The target, a DUF1292 domain-containing protein, posed a familiar chemical problem: its site mixed greasy side chains with polar and charged ones, many of them acidic, across several strands and loops. A binder had to cover the nonpolar surface without burying a charge that had no partner. All structures and outcomes here were computed, with each edit's effect inferred from a predicted complex and never measured.

Target sequence: MDPFNIKTGFGEHEVTLTILPHENGYYKVIYFGGVLGAVRYENDTDLWEVVPPEEVEAGDLPLYQDDLSGDRLKIVLDEETVDEIGEEIEQMINQK

Starting nanobody: EVQLVESGGGLVQAGGSLRLSCVASGILSDNYVEAWYRQPPGNERDWVATIYDDEPQYADSVKGRFTVSRDNAKNTLYLQMNSLEPEDTATYYCWDAEHIIWGQGTLVTVSS

Predicted starting complex, target first:
Amino acid sequence: MDPFNIKTGFGEHEVTLTILPHENGYYKVIYFGGVLGAVRYENDTDLWEVVPPEEVEAGDLPLYQDDLSGDRLKIVLDEETVDEIGEEIEQMINQK
Amino acid sequence: EVQLVESGGGLVQAGGSLRLSCVASGILSDNYVEAWYRQPPGNERDWVATIYDDEPQYADSVKGRFTVSRDNAKNTLYLQMNSLEPEDTATYYCWDAEHIIWGQGTLVTVSS
């Protein structure tokens, strides 16, 4: 599956994340060209969860670095954010 | 196999403009993601801009000054750089997510 963008909302703000599917069955989450982390659907819990960092293959991309200027919305892969990202990924996978 | 070749770099005075090109050879899908990164001398590679389905994103440090665009008929990604500053000095690389490949880079030097 090719990489794709998703849009997710935070109150009245909307951010665009780039999703990079990995052959090991997880999805890298890219924000402003850097790796925030990765998410995976867990069949045992029926939930999307953060992939432990030690399981994520780094690849060639830099890790995400916070924007010190303060204009960029800060994204943390907490449970609500991961669930929303997972829903957007499912919509892309299940489109027809 | 796909290869990426950047060009258009050079020496320019602060306030000047340059346009970088990245020509792709080989077969690309219609929905790939392409990006520009840059590596300042002695530093790590930084993200500059990404384009997907003609929808651009930019690093805050270049927003309003740089424009990424694509000509699909020529398999070419462009980066228009205006109002260049000395801190824009770097080797600029294009990157293709579908094949996970980089170009060789093109050097941009901005003098004060």

Numbering is sequential along each chain, without antibody conventions. Every edit was to the binder and was made on the best design so far, the parent.

At the start, the binder's framework supplied much of the contact. Its Y37 hydrogen-bonded to the backbone of target G33 and lay against L61 and P62, while its W47 covered target F32 and G33. Binder W102 met target D60, and the binder's own D60 paired with target R72, though close to the like-charged D67. In CDR2, E55 formed a salt bridge with target K7.

## Design 1: S29I, I100E

S29 in CDR1 only grazed target D2, and I100 in CDR3 had no consistent partner. The prediction was that S29I with I100E may make the binder more potent than the start. I29 made no lasting contact, but E100 formed a salt bridge with target K28, and binder Y32, V33 and E98 gained packing on target D2, F4 and P3, respectively. Either the charge pair or the closer fit could have helped. Both edits were kept.

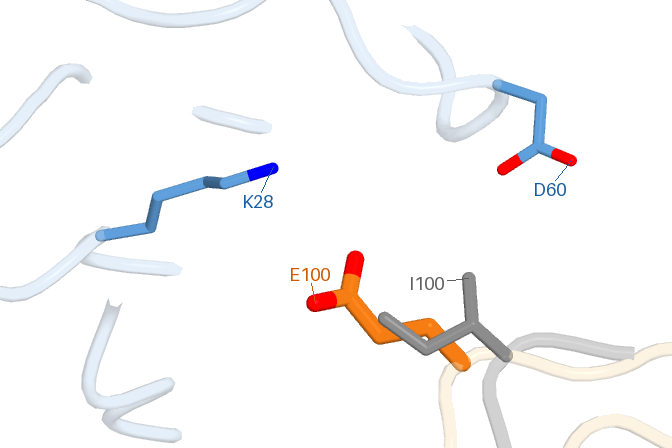
I100E beside target K28 and D60, with the old side chain gray, the new one orange and target residues blue. The close-ups each come from a single predicted structure, whose polar contacts are dashed; the text goes by what most predictions agree on, which may be fewer bonds.

## Design 2: D30S, V33L

In CDR1, D30 had no regular contact, while V33 sat against target P3, F4 and T18. With D30S and V33L, predicted binding came out about equal to the parent's. S30 stayed unengaged, and L33 touched only T18, so the larger side chain apparently bought no better fit here. The parent stood.

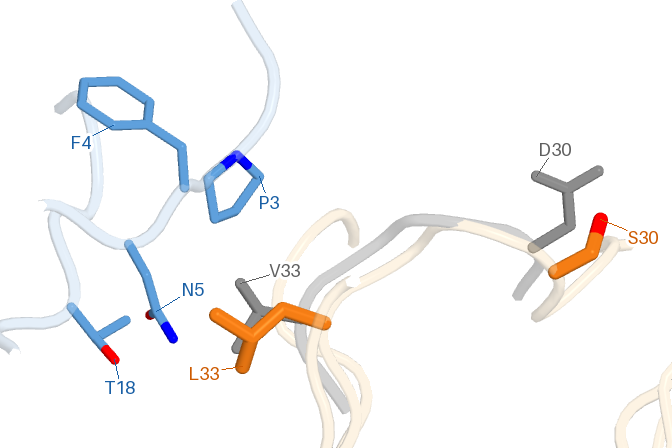
V33L and D30S with target P3, F4, N5 and T18.

## Design 3: V33Q, Y52D, E98D, E100K

V33 covered target P3, F4 and T18, and Y52 in CDR2 lay on F4 and N5. In CDR3, E98 touched target P3 near the acidic D2, and E100 paired with K28. The computed verdict was strongly detrimental, and the parent stayed. No reliable complex emerged, but polar groups beside F4 and a lysine facing K28 were both plausible liabilities.

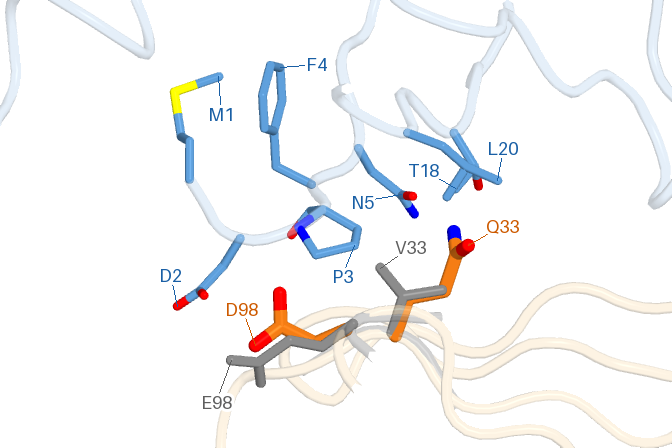
V33Q and E98D, laid onto the parent's pose, near target D2, P3, F4 and T18.

## Design 4: V33T, Y52R, E55S, Y58H

These edits replaced V33 and Y52, both on target F4, along with E55, which paired with target K7, and Y58, which brushed target F32. The prediction: a much worse binder, with no dependable placement. Losing nonpolar cover and a salt bridge together could explain it, though the causes could not be separated. Nothing was kept.

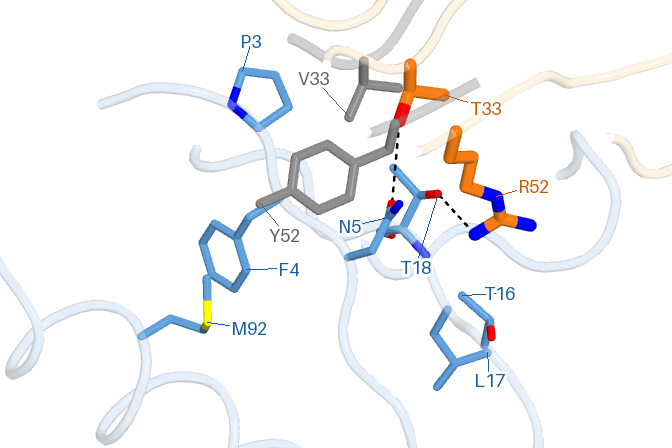
Y52R and V33T with target P3, F4, N5, T16 and T18.

## Design 5: Y32F, V33N, T50V, Q57F

In CDR1, Y32 rested on target D2, and V33 on P3, F4 and T18. In CDR2, T50 skimmed target T18 and Q57 lay against T16. Against the parent, modelled binding was far worse, and the edits were dropped. The binder's position was too uncertain to read contacts, although a polar residue at 33 was again among the suspects.

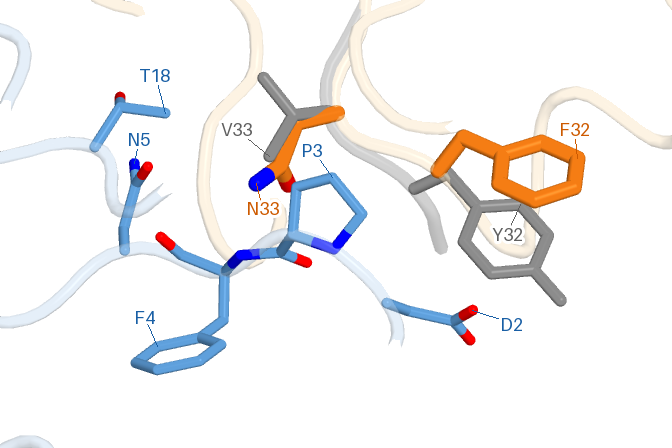
V33N and Y32F, superimposed on the parent's pose, near target D2, P3, F4 and T18.

## Design 6: W95L, E100M

W95 in CDR3 spanned target L20 and L61, and E100 held the salt bridge to K28. I'd call this pair a heavy loser for predicted binding, and it was discarded. No convincing pose formed. Leucine offers much less surface than an indole, and methionine cannot pair with lysine, so either edit could have been responsible.

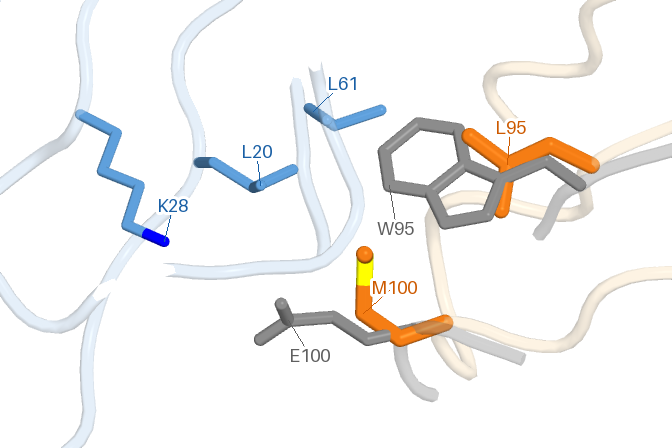
E100M and W95L with target L20, K28 and L61.

## Design 7: Y32F, W95L

Here W95, on target L20 and L61, was replaced along with Y32, on target D2. The pair was predicted to leave the binder far less potent than the parent, which was retained. Again the binder found no settled position, even with E100 intact. W95L was common to this design and the last, suggesting that the large ring mattered, though it was never changed alone.

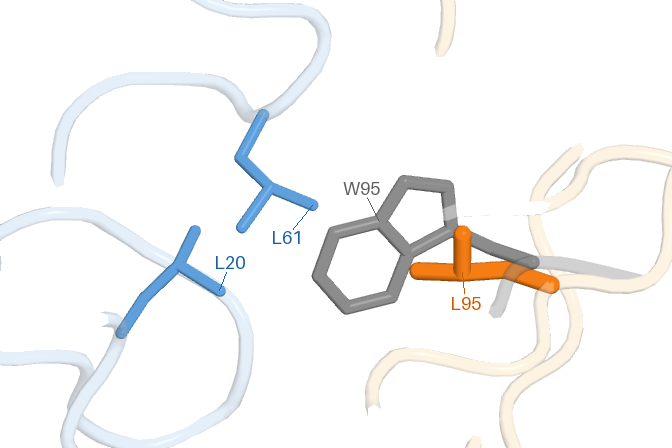
W95L beside target L20 and L61.

## Design 8: E34M, Q57E, A97F, E98N

E34 in CDR1 had no stable contact, and Q57 lay on target T16. In CDR3, A97 and E98 both touched target P3, with E98 close to the like-charged D2. With these edits, computed binding came out stronger than the parent's.

F97 reached across target P3, T18, I30 and L61, E57 hydrogen-bonded to T16, and N98 kept P3 without the repulsion. M34 remained unengaged. Binder W95 gained target D60 but lost L20, while Y32 left target D2 and V33 left T18. The ring probably filled space that alanine had left open, but the credit belonged to the set, which became the parent.

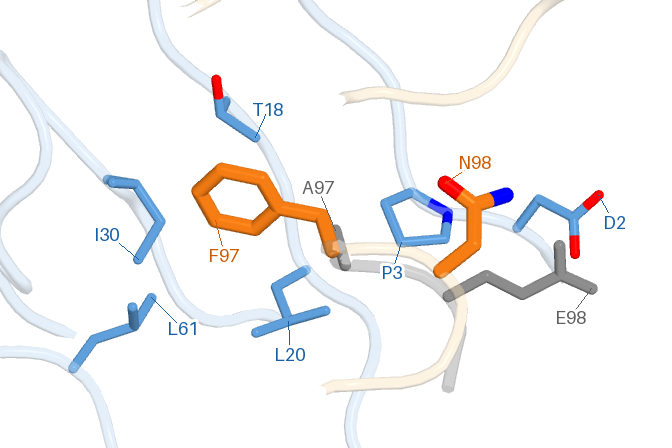
A97F and E98N with target D2, P3, T18, L20, I30 and L61.

## Design 9: Y52L, E57D

Y52 lay on target F4 and N5, and E57 hydrogen-bonded to T16. The predicted effect was detrimental. L52 retained N5 but lost F4, and D57, one carbon shorter than glutamate, scarcely reached T16. Both replacements seemed too short for their partners, and neither was kept.

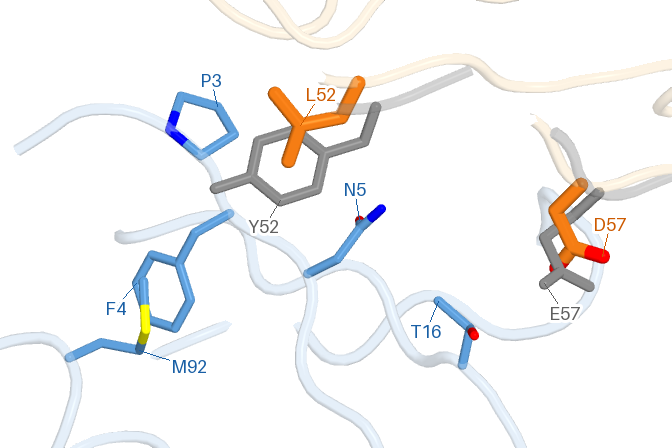
Y52L and E57D with target F4, N5 and T16.

## Design 10: V33N, Y52Q

V33 now touched target P3 and F4, sharing F4 with Y52, which also met N5. The modelled result: a far worse binder. N33 only brushed N5 and T18, and Q52 hydrogen-bonded to N5. That bond apparently could not repay the loss of packing on P3 and F4, so the parent stayed.

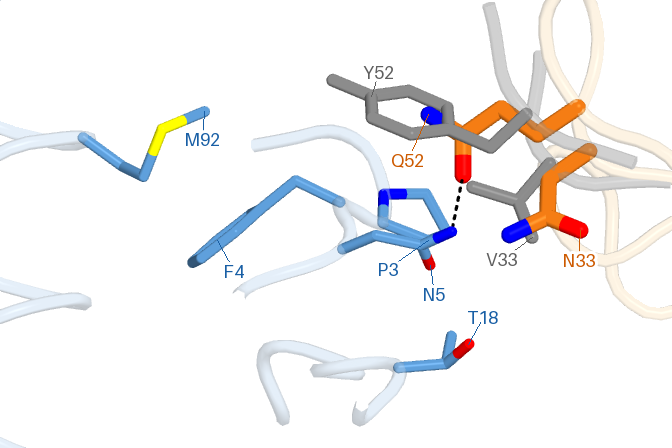
Y52Q and V33N with target P3, F4, N5 and T18.

## Design 11: Y52S, N98Y

Y52 covered target F4 and N5, while N98 rested on P3. Compared with the parent, predicted binding was much worse, and both edits were dropped. S52 hydrogen-bonded to N5 but abandoned F4, and Y98 extended onto target D2 as well as P3. Uncovering F4 or crowding an aspartate with a ring could each have been costly.

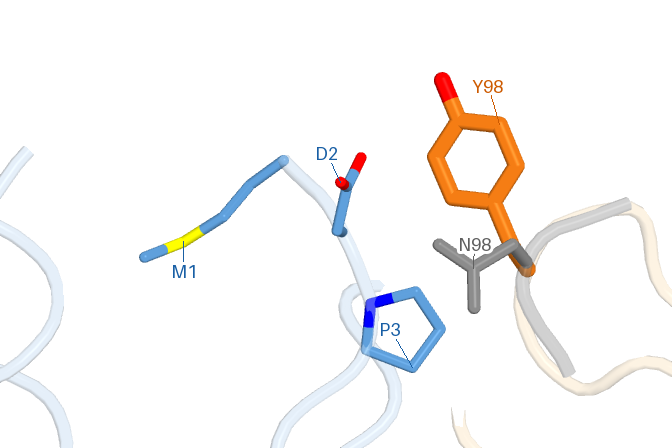
N98Y beside target M1, D2 and P3.

## Design 12: V33H, T50L, E57H, E100Y

V33 touched target P3 and F4, T50 grazed T18, and E57 bonded to T16. E100 by now lay against target L20. I'd call this set a decided loser in the prediction, and it went no further. H33 kept F4 and bonded to N5 but lost P3; L50 and H57 found no partners; Y100 stayed on L20. Binder Y52 lost F4, and F97 traded P3 and T18 for L20, suggesting that the central packing had been disturbed.

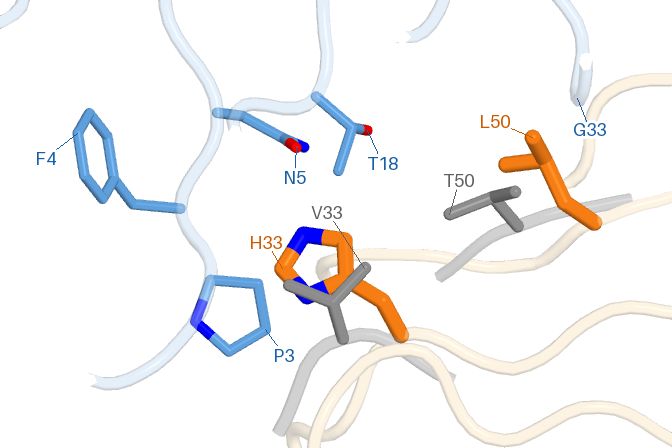
V33H and T50L with target P3, F4, N5, T18 and G33.

## Design 13: Y32H, V33L

Y32 no longer had a steady partner, and V33 sat on target P3 and F4. The prediction was that this pair may make the binder far more potent than the parent. H32 made no lasting contact, while L33 held P3 and F4 and added T18.

Leucine's extra reach plausibly completed the packing. Yet V33L had made no difference alongside D30S in design 2, so any benefit seemed to depend on context, perhaps H32 or the F97 introduced since. Both edits were carried forward.

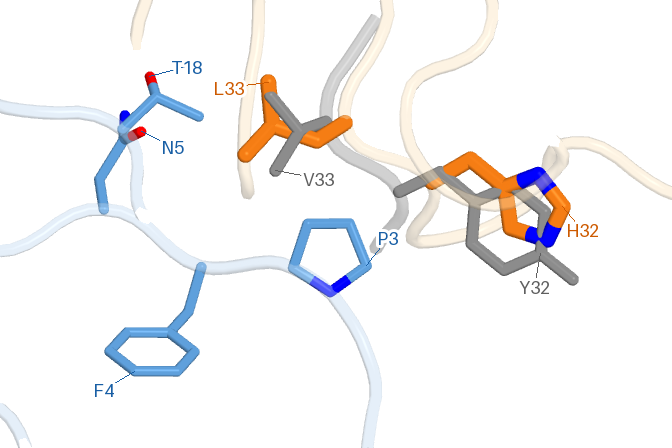
V33L and Y32H with target P3, F4, N5 and T18.

## Design 14: D53G, P56I

Neither D53 nor P56 in CDR2 held a contact with the target. With both replaced, computed binding came out about level with the parent's. The new residues also stayed clear, and although binder E55 gained a hydrogen bond to target N5, it brought no evident benefit. The parent was unchanged.

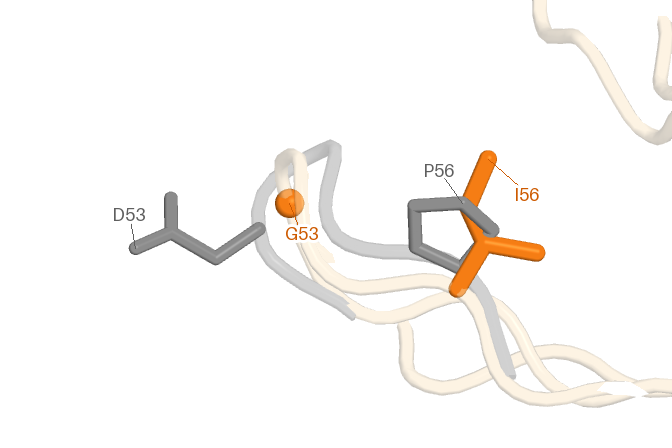
D53G and P56I, with no target residue close enough to draw.

## Design 15: D30S, H99E

D30 in CDR1 and H99 in CDR3 both lacked regular partners. The predicted verdict was inconsequential. S30 and E99 were equally detached, which probably explained why moving a negative charge between the loops mattered so little. Neither edit was adopted.

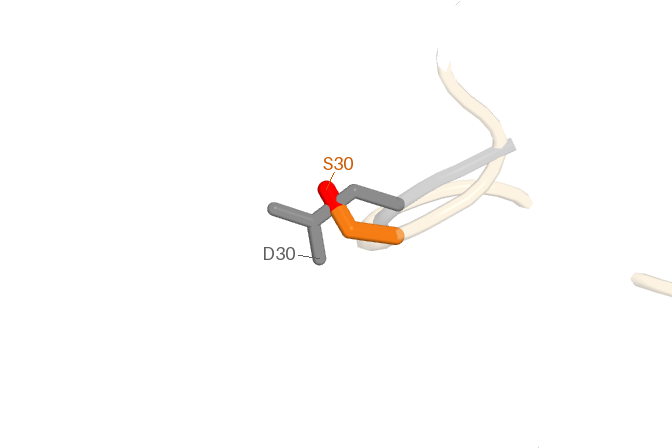
D30S, with no target residue near enough to show.

## Design 16: N98Y, E100D

N98 rested on target P3, and E100 on L20. The computed outcome: a much worse binder. Y98 again spread onto target D2, D100 left L20 and just reached the like-charged target D60, and binder F97 lost I30. Bulk at 98 or a shorter acid at 100 may have pulled CDR3 out of place. The parent remained.

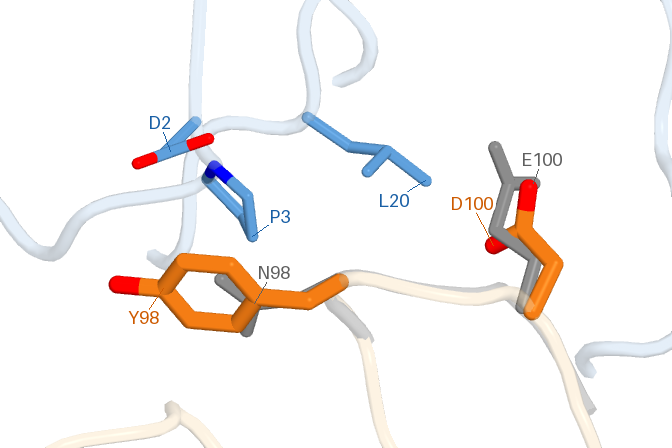
N98Y and E100D with target D2, P3 and L20.

## Design 17: E55Y, N98L

E55 had no persistent contact in this parent, and N98 touched target P3. Relative to the parent, modelled binding was far worse, so neither edit stayed. Y55 found no partner, L98 pressed on target D2 and P3, and binder E100 lost L20. As with tyrosine at 98, a more hydrophobic side chain met D2, possibly shielding its charge from water, though that edit was never isolated.

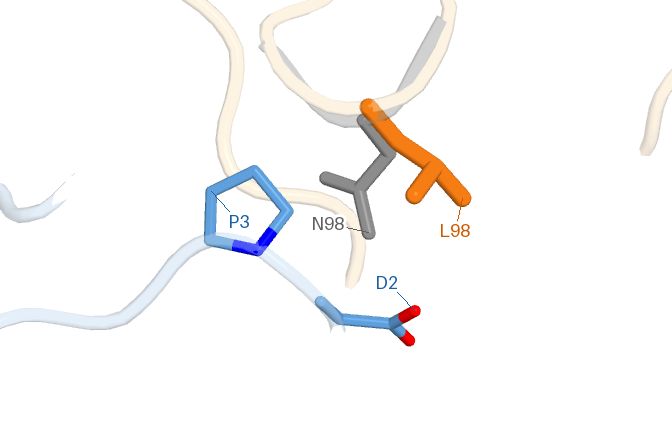
N98L beside target D2 and P3.

## Design 18: L33M, Y52W, E55L, Y58R

L33 covered target P3, F4 and T18, and Y52 covered F4 and N5. E55 was unengaged, and Y58 brushed target F32. I'd call this set a loser for predicted binding, and it was set aside. M33 and W52 kept the same partners, while L55 and R58 had none. With only a glancing touch lost, the contacts did not explain the decline.

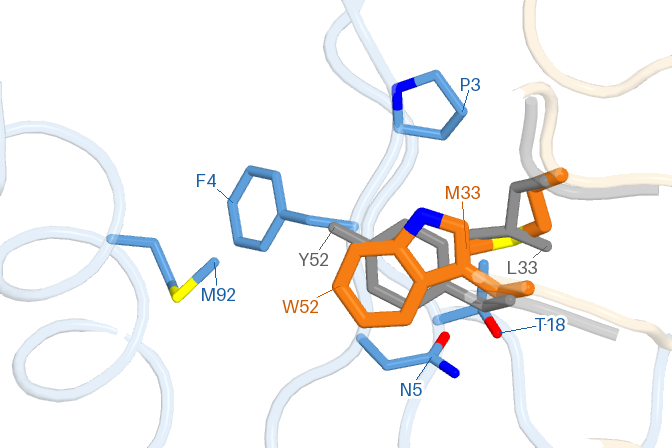
L33M and Y52W with target P3, F4, N5 and T18.

## Design 19: L33N, Y58L

L33 again started on target P3, F4 and T18, with Y58 at the edge of F32. These edits were predicted to make the binder far less potent than the parent, and were dropped. L58 still skimmed F32, but N33 gave up its packing for a hydrogen bond to target N5. Asparagine is close to leucine in size, so polarity at 33 was the likelier cause.

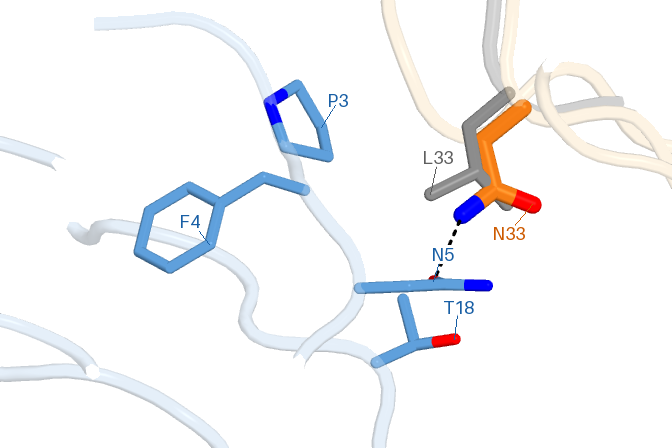
L33N with target P3, F4, N5 and T18.

## The final design and what the target wants

Design 13 was the best overall, carrying S29I, Y32H, V33L, E34M, Q57E, A97F, E98N and I100E. It had a confidently modelled interface and was predicted to bind far better than the start.

Final sequence: EVQLVESGGGLVQAGGSLRLSCVASGILIDNHLMAWYRQPPGNERDWVATIYDDEPEYADSVKGRFTVSRDNAKNTLYLQMNSLEPEDTATYYCWDFNHEIWGQGTLVTVSS

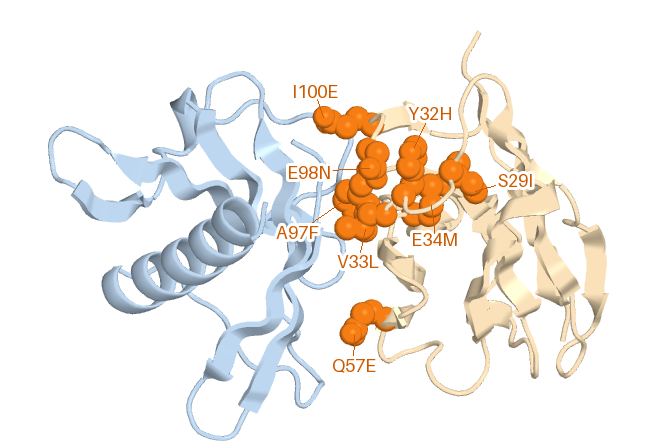
The whole final complex, with the target pale blue, the binder pale orange and side chains that differ from the start as orange spheres.

The predictions favored continuous nonpolar cover from target P3 and F4, across T18 and I30, to L61. On the binder, that meant leucine at 33, tyrosine at 52, phenylalanine at 97 and tryptophan at 95. The framework's Y37, W47 and W102 covered the target loops around F32, G33 and L61, and binder D60 paired with target R72, though these were never varied.

At the margins, the predictions favored a glutamate at binder position 57 long enough to bond with target T16, a small neutral polar residue at 98 beside target D2, and glutamate at 100, which ended up against L20. Binder positions 30, 53, 56 and 99 tolerated the changes tried.

They disfavored designs with polar residues at 33, smaller or charged ones at 52, leucine at 95, greasier ones at 98, or a shortened acid at 57 or 100, bearing in mind that all these edits came in combination. Above all, they argued against trading packing on target P3 and F4 for a hydrogen bond to N5.